# A nanobody interface on MoaE

The target was molybdenum cofactor biosynthesis protein MoaE from a Nitrososphaerales archaeon. The site was a strand surface rich in tryptophan, bordered by loops, helix residues and the end of the chain. The binder was a 112-residue nanobody (VHH).

Target sequence: MIESGIYDKGRIKIASVISDLLSNLPKDAGALMLFIGVVREVGKGDKKVRKLEIESYDEHANSAIKKISDEIRNKYELSLARIYHFKGSFNVGEPLVLVIVVGKSRKQAYPALQEAIERYKKEPAMWKKEVYIDGSWAWIGD

Starting nanobody: EVQLVESGGGLVQAGGSLRLSCVASGITVIENVLAWYRQPPGNERDWVATIFRRRTFYADSVKGRFTVSRDNAKNTLYLQMNSLEPEDTATYYCWDYARKIWGQGTLVTVSS

Computed backbone of the complex, before any changes:
């Protein structure tokens, strides 16, 4: 299973990751939860988004994302926790991030997924630029 | 006409402190992702720190010793460098991620 981290757009095939996970799911798993963040058509100030650009400092972002997934796996006693964040240039509807948590039941998996999403948005050294149809742009977040 | 102008470099003894400034024009520091990089003599430019609004990030080698901050009224980015070591000797540059623009650099020399 590929490690958590930040990856260039296209390096991770989400469908293949999910298929592999289901083929190798632990027998005591009772909940598999996924979150996929995607680029929305309407962005900051209700402007129409043409694309989203995501940049990072890879060494920091990889380390932070791995730390988040390891800490969450341990804290919630999960059999698996993975965060794959993508970087590059993205059109509307394209996936930006895949979060996977596998737990004994939804009692562990749901709060684990919530914490993973809150932390990956803040802790890794990465930043997002929305580029609008009118040619303007803005860094988003915070 | 975006410009980034670094200043505040100089010679300092190991263990000392120095504050670098990066004055921006043509952009606002609050609305942009800005960074400090450094280039040691004979080496590639290395990332030091990034700031965007309230988020700050540091290279492991400087974490706990260096602090990036800004003054919105002066449109200026700062790098406070404490507990300086000889390996911190480098030319320090401002970087604008959106426009891929470097400043001219300011030299910091840390003597033992």
């Amino acid at each position: 299973m590929i490690e958590s981290g930040i990856y260039d757009k296209g390096r991770i095939k989400i469908a293949s990751v999910i298929s592999d996970l289901l083929s190798n799911l632990p027998k005591d798993a009772g909940a598999l939860m996924l979150f996929i963040g995607v680029v929305r058509e309407v962005g900051k100030g209700d402007k129409k988004v043409r694309k989203l650009e995501i940049e990072s400092y890879d060494e920091h972002a990889n380390s932070a994302i791995k730390k988040i997934s390891d800490e969450i796996r341990n804290k919630y006693e999960l059999s698996l926790a993975r965060i794959y964040h993508f970087k590059g240039s993205f059109n509307v509807g394209e996936p930006l991030v895949l979060v996977i948590v596998v737990g004994k039941s939804r009692k562990q998996a749901y709060p684990a997924l919530q914490e993973a999403i809150e932390r990956y948005k803040k802790e890794p050294a990465m930043w997002k630029k929305e580029v609008y149809i009118d040619g303007s742009w803005a860094w988003i977040g915070d | 006409e975006v410009q980034l102008v670094e200043s505040g470099g100089g010679l300092v003894q190991a263990g000392g402190s120095l504050r670098l400034s990066c004055v921006a024009s043509g952009i606002t520091v609050i609305e942009n992702v800005l960074a400090w990089y450094r280039q040691p003599p004979g080496n590639e430019r290395d990332w030091v720190a990034t700031i965007f609004r309230r988020r700050t990030f540091y290279a492991d080698s400087v974490k706990g010793r260096f602090t990036v901050s800004r003054d919105n009224a002066k449109n200026t980015l700062y790098l406070q460098m404490n507990s300086l070591e000889p390996e911190d000797t480098a030319t320090y540059y401002c970087w604008d991620y959106a426009r891929k623009i470097w400043g001219q650099g300011t030299l910091v020399t840390v003597s033992s």

Numbering runs sequentially along each chain rather than following an antibody scheme. Nothing was measured in a lab: every structure and outcome here was computed. In each round, a script made swaps in the reference, meaning the best nanobody so far.

## CDR3 and the target's tryptophans

Round 1 tried A98G in CDR3, where the alanine had rested against target W137 and W139. By the model's reckoning, the variant was a stronger binder than the starting design, and it became the reference. G98 only grazed those tryptophans and target K129. Removing the methyl group may have given the loop more room or let its backbone bend more easily.

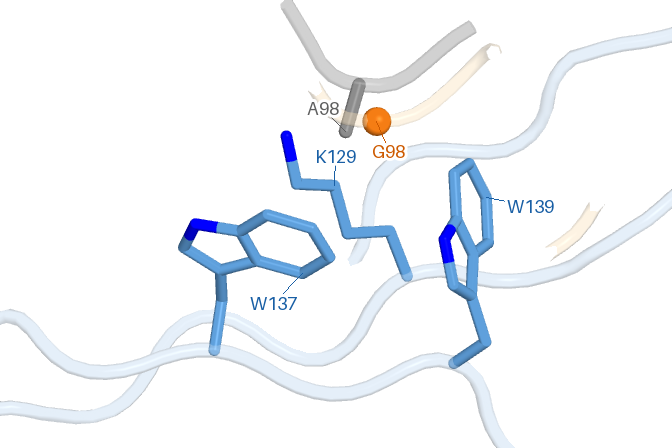
A98G beside target K129, W137 and W139, with the old side chain gray, the new one orange and target residues blue. Each close-up shows one of several predicted models, with close polar atoms joined by dashes; the description keeps to bonds found in a majority of the models.

Round 2 combined T50I/F52V/Y97T. In CDR2, T50 had touched target W127 and F52 had touched W139 and I140, while Y97 in CDR3 had lain against W127 and W139. The new binder was predicted to engage the target far more tightly than the reference, and all three swaps were kept.

I50 reached target Y57 as well as W127, V52 sat against W127, and T97 retained both tryptophans. Binder Y37 gained packing and a hydrogen bond with target Y57, and the G98 backbone bonded to target K129. Binder R55 lost its bond to the target M126 backbone, and binder F57 left W127. Trading bulky rings for compact, branched side chains plausibly improved the fit, though no single swap could be credited.

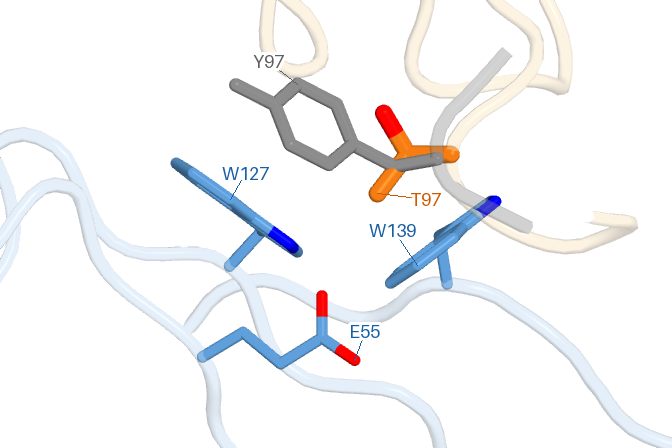
Y97T with target E55, W127 and W139.

Round 3 tried G98F, replacing the glycine whose backbone bonded to target K129. The variant was a far worse predicted binder than the reference. F98 met target W127 and W139, but the K129 bond disappeared, binder T97 lost W139 and binder R99 lost W137. The ring seemed to make its contacts at its neighbours' expense.

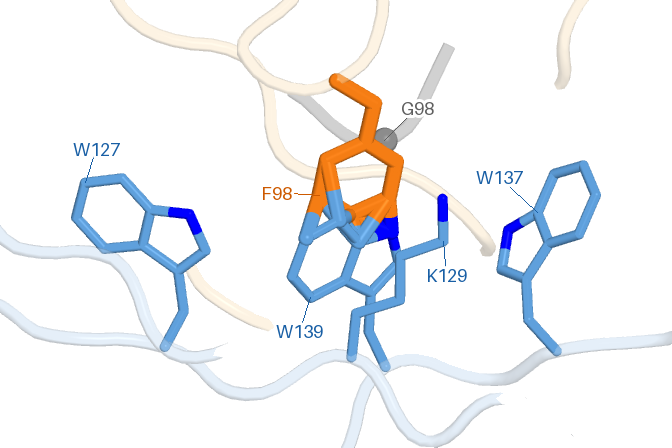
G98F with target W127, K129, W137 and W139.

## CDR2 and the target's loops

Round 4 made R55N/Y58R. R55 had lain against target K122 and hydrogen-bonded to its backbone, while Y58 had only brushed target H60. Per the model, the pair probably lowered affinity, and it was dropped. N55 still touched K122 without the bond, and R58 remained marginal. Asparagine's shorter reach was a likely cause, although the swaps were not separated.

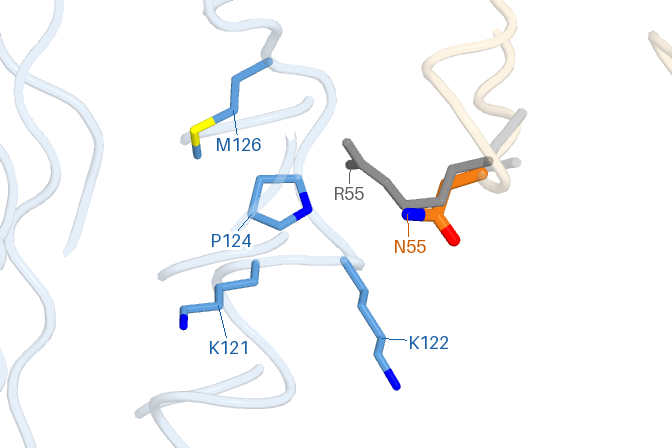
R55N with target K121, K122, P124 and M126.

Round 5 tried R53Y/F57L/K100R. R53, near the like-charged target K44, had bonded to the W139 backbone and touched I140 and G141. Binder F57 had covered target H60, E123, P124 and A125, and K100 had formed a salt bridge with target E55. The model rated this variant a much weaker binder than the reference.

Y53 touched only G141, L57 kept only E123 and A125, and R100 preserved the salt bridge. Binder W47 gained target A125 and R55 gained bonds to the target backbone, but G98 lost its K129 bond. Thinner coverage at positions 53 and 57 may have outweighed the gains.

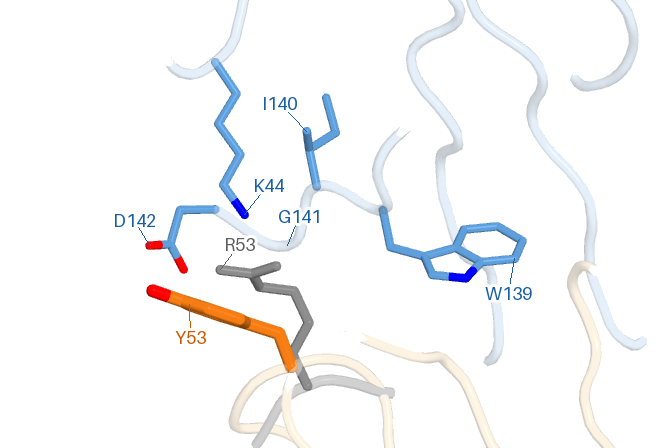
R53Y with target K44, W139, I140, G141 and D142.

## CDR3 and CDR1 beside target W137

Round 6 tested R99T alone, where the arginine had lain against target W137. The binder bearing it was expected to engage the target far less tightly than the reference. T99 found no lasting contact, and the neighbouring G98 lost its bond to K129. A long arginine can lie along a tryptophan ring, and threonine was probably too short to do so.

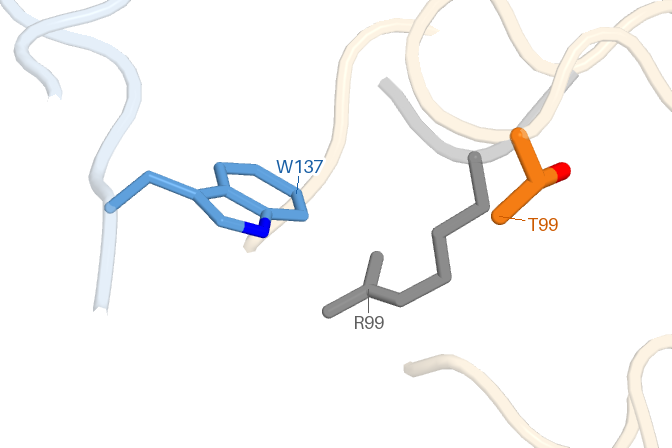
R99T beside target W137.

Round 7 made I30E/N32Q in CDR1. I30 had had no consistent target contact, and N32 had just skimmed W137 and W139. The variant was a better predicted binder than the reference and replaced it. E30 stayed clear of the target, and Q32 only brushed W139. Binder R53 exchanged its bond to the W139 backbone for packing against that residue, and R55 gained a bond to the target D142 backbone. The swapped residues' own contacts did not explain the improvement.

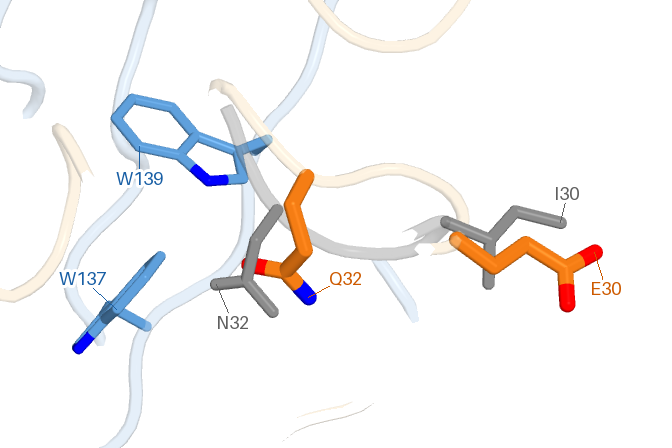
N32Q and I30E near target W137 and W139.

## The pocket around target Y57 and W127

Round 8 tried I50T/T97F. I50 had spanned target Y57 and W127, and T97 had touched W127 and W139. According to the model, the pair cut affinity sharply. T50 kept only W127, while F97 touched all three target rings. Binder Y37 lost its packing with Y57, R53 lost W139, and R55 lost its D142 bond. Restoring threonine at 50 and a ring at 97 resembled the starting design and may have undone the fit gained in round 2.

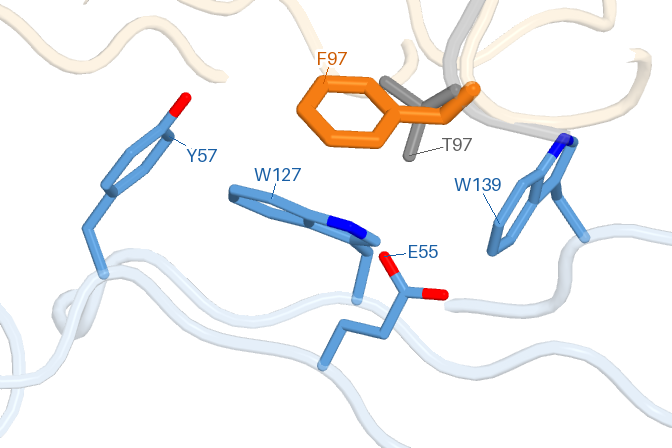
T97F with target E55, Y57, W127 and W139.

Round 9 made the conservative swap I50L at the same contact with target Y57 and W127. By the model's estimate, this was a weaker binder than the reference. L50 kept both partners and added target A125, while binder R55 traded its backbone bond with D142 for a salt bridge. These contacts offered no clear explanation, though leucine branches farther from the backbone than isoleucine and may have fitted less well.

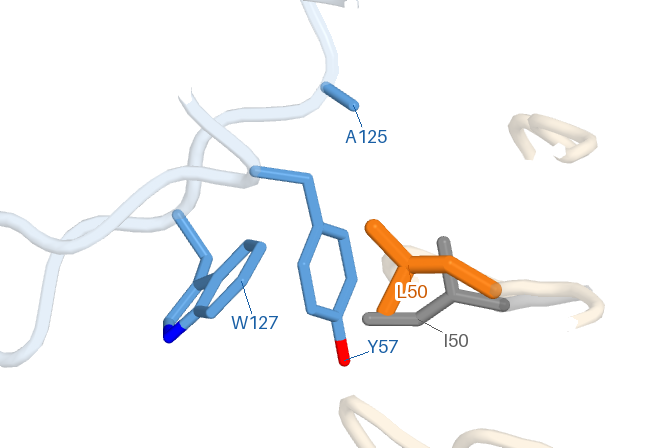
I50L with target Y57, A125 and W127.

## CDR2 and target K122 and D142

Round 10 tested R55G. Despite lying near the positive charge of target K122, R55 had nestled against K122 and D142 and bonded to the D142 backbone. The variant was predicted to hold the target far less tightly than the reference. G55 made no persistent contact, suggesting that arginine's reach and hydrogen bonding had been worth more than any repulsion cost.

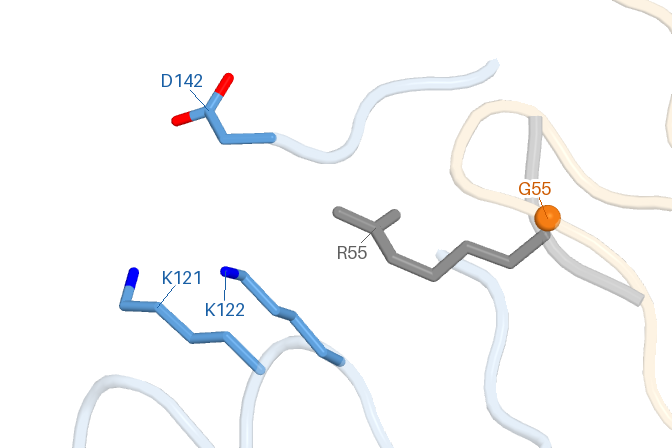
R55G with target K121, K122 and D142.

Round 11 combined R53K/R55H/R99Y. R53 had touched target W139 and I140 and bonded to the G141 backbone, R55 had linked K122 and D142, and R99 had rested on W137. In the prediction, this was a far worse binder than the reference. K53 remained near target K44 but touched only D142, H55 kept only K122, and Y99 still met W137. The lost backbone bonds were a plausible cause, since neither replacement in CDR2 matches arginine's broad, hydrogen-bonding tip.

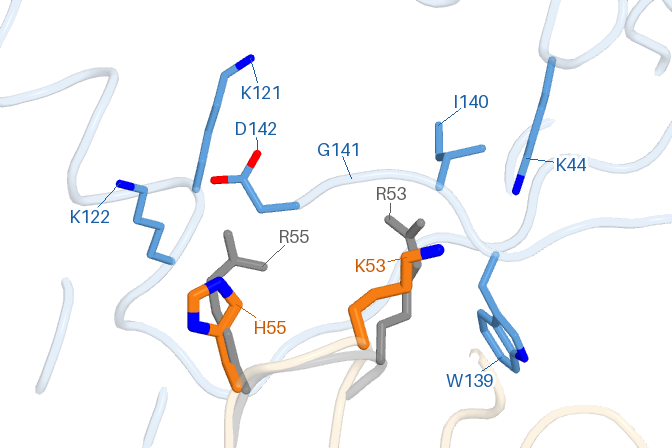
R53K and R55H with target K44, K122, W139, I140, G141 and D142.

Round 12 tried R55S/F57H/G98K. The old residues had held, respectively, target K122 and D142, the patch formed by H60 and E123 to A125, and K129. The model indicated a large fall in affinity. It could not place this nanobody on the target with confidence, so no new contacts could be read and no swap singled out.

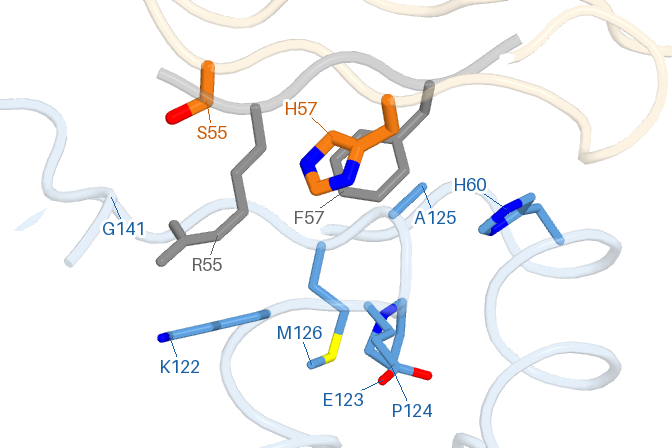
F57H and R55S with target H60, K122, E123, P124, A125 and M126.

## The aromatic face and its edges

Round 13 put G98I at the backbone contact with target K129. The model judged it a much weaker binder than the reference. I98 touched target W139, but the K129 bond was gone and binder T97 lost W139. A new bond from binder R55 to the target K121 backbone evidently did not compensate. Like phenylalanine, isoleucine appeared to crowd this part of CDR3.

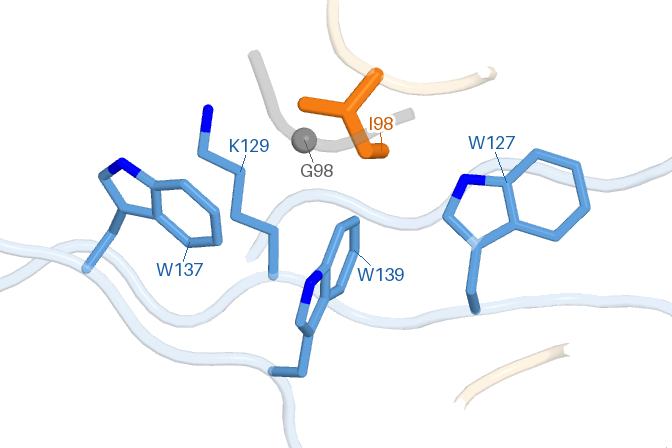
G98I with target W127, K129, W137 and W139.

Round 14 made I50V/R55G, changing the contact with target Y57 and W127 and the link to K122 and D142. The binder was modelled as engaging the target less tightly than the reference, though the loss was milder than with R55G alone.

V50 kept both rings, and G55 stayed out of contact. Binder R54 gained bonds to the target K122 and P124 backbones, while V52 lost W127 and R53 left W139 and G141 for D142. The neighbouring R54 may have partly stood in for the missing arginine.

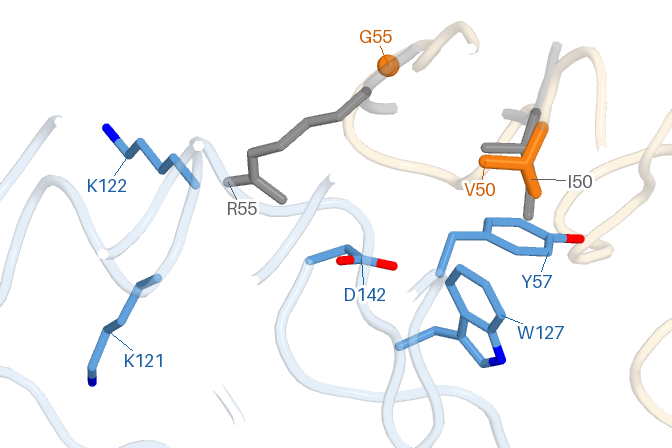
I50V and R55G with target Y57, K122, W127 and D142.

Round 15 tried Q32K/I50F. Q32 had lightly touched target W139, and I50 had sat against Y57 and W127. The variant was a far poorer predicted binder than the reference, with no reliable placement on the target. A phenyl ring may have been too large for position 50, but the lysine's share was unknown.

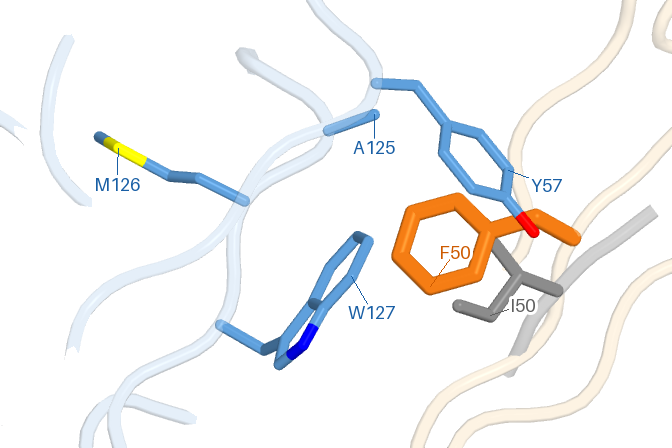
I50F with target Y57, A125, M126 and W127.

Round 16 returned to G98F, now with E30 and Q32 present and the glycine still bonded to target K129. Per the model, the swap again lowered affinity greatly. F98 touched target K129, W137 and W139 without the backbone bond, while binder T97 lost both tryptophans and R99 lost W137. The ring's partners differed from round 3, but it again seemed to displace its neighbours.

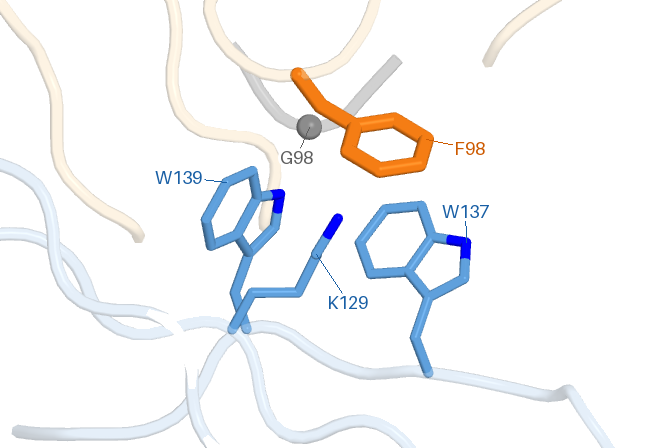
G98F with target K129, W137 and W139.

Round 17 combined V33P/R55S. V33 in CDR1 had rested against target W127 and W139, and R55 had spanned K122 and D142. By the model's reckoning, the variant was a far weaker binder than the reference. P33 retained both tryptophans, but S55 had no stable contact. Binder R53 and T97 lost W139, and G98 lost its K129 bond. Losing R55 could have been enough, although proline may also have distorted CDR1.

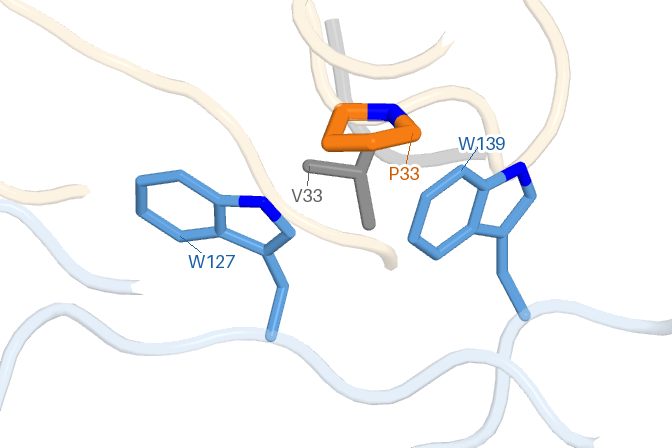
V33P with target W127 and W139.

## The final design and what the target wants

The best design was the reference from round 7, carrying I30E/N32Q/T50I/F52V/Y97T/A98G. It was predicted to bind far better than the start, with a confidently modelled interface.

Final nanobody: EVQLVESGGGLVQAGGSLRLSCVASGITVEEQVLAWYRQPPGNERDWVAIIVRRRTFYADSVKGRFTVSRDNAKNTLYLQMNSLEPEDTATYYCWDTGRKIWGQGTLVTVSS

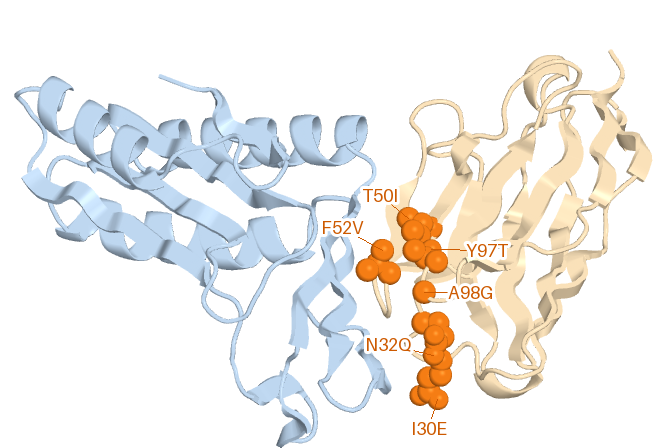
The whole final complex, with the target pale blue, the binder pale orange and side chains that differ from the start as orange spheres.

The predictions favored compact, branched side chains against target W127 and W139, supplied by binder V33, I50, V52 and T97. Isoleucine did better than leucine at position 50. Glycine was preferred at 98, where its backbone bonded to target K129. Framework Y37 and W47 covered target Y57, and binder F57 covered the patch from H60 to A125, although none of these three was tested alone.

Around that core, the predictions favored long side chains on the binder: R55 reaching target K122 and D142, R53 along W139 to G141, and R99 against W137. Positive K100 paired with target E55. The things to avoid were bulk at 98, short side chains at 55 or 99 and, less certainly, aromatic rings at 50 or 97.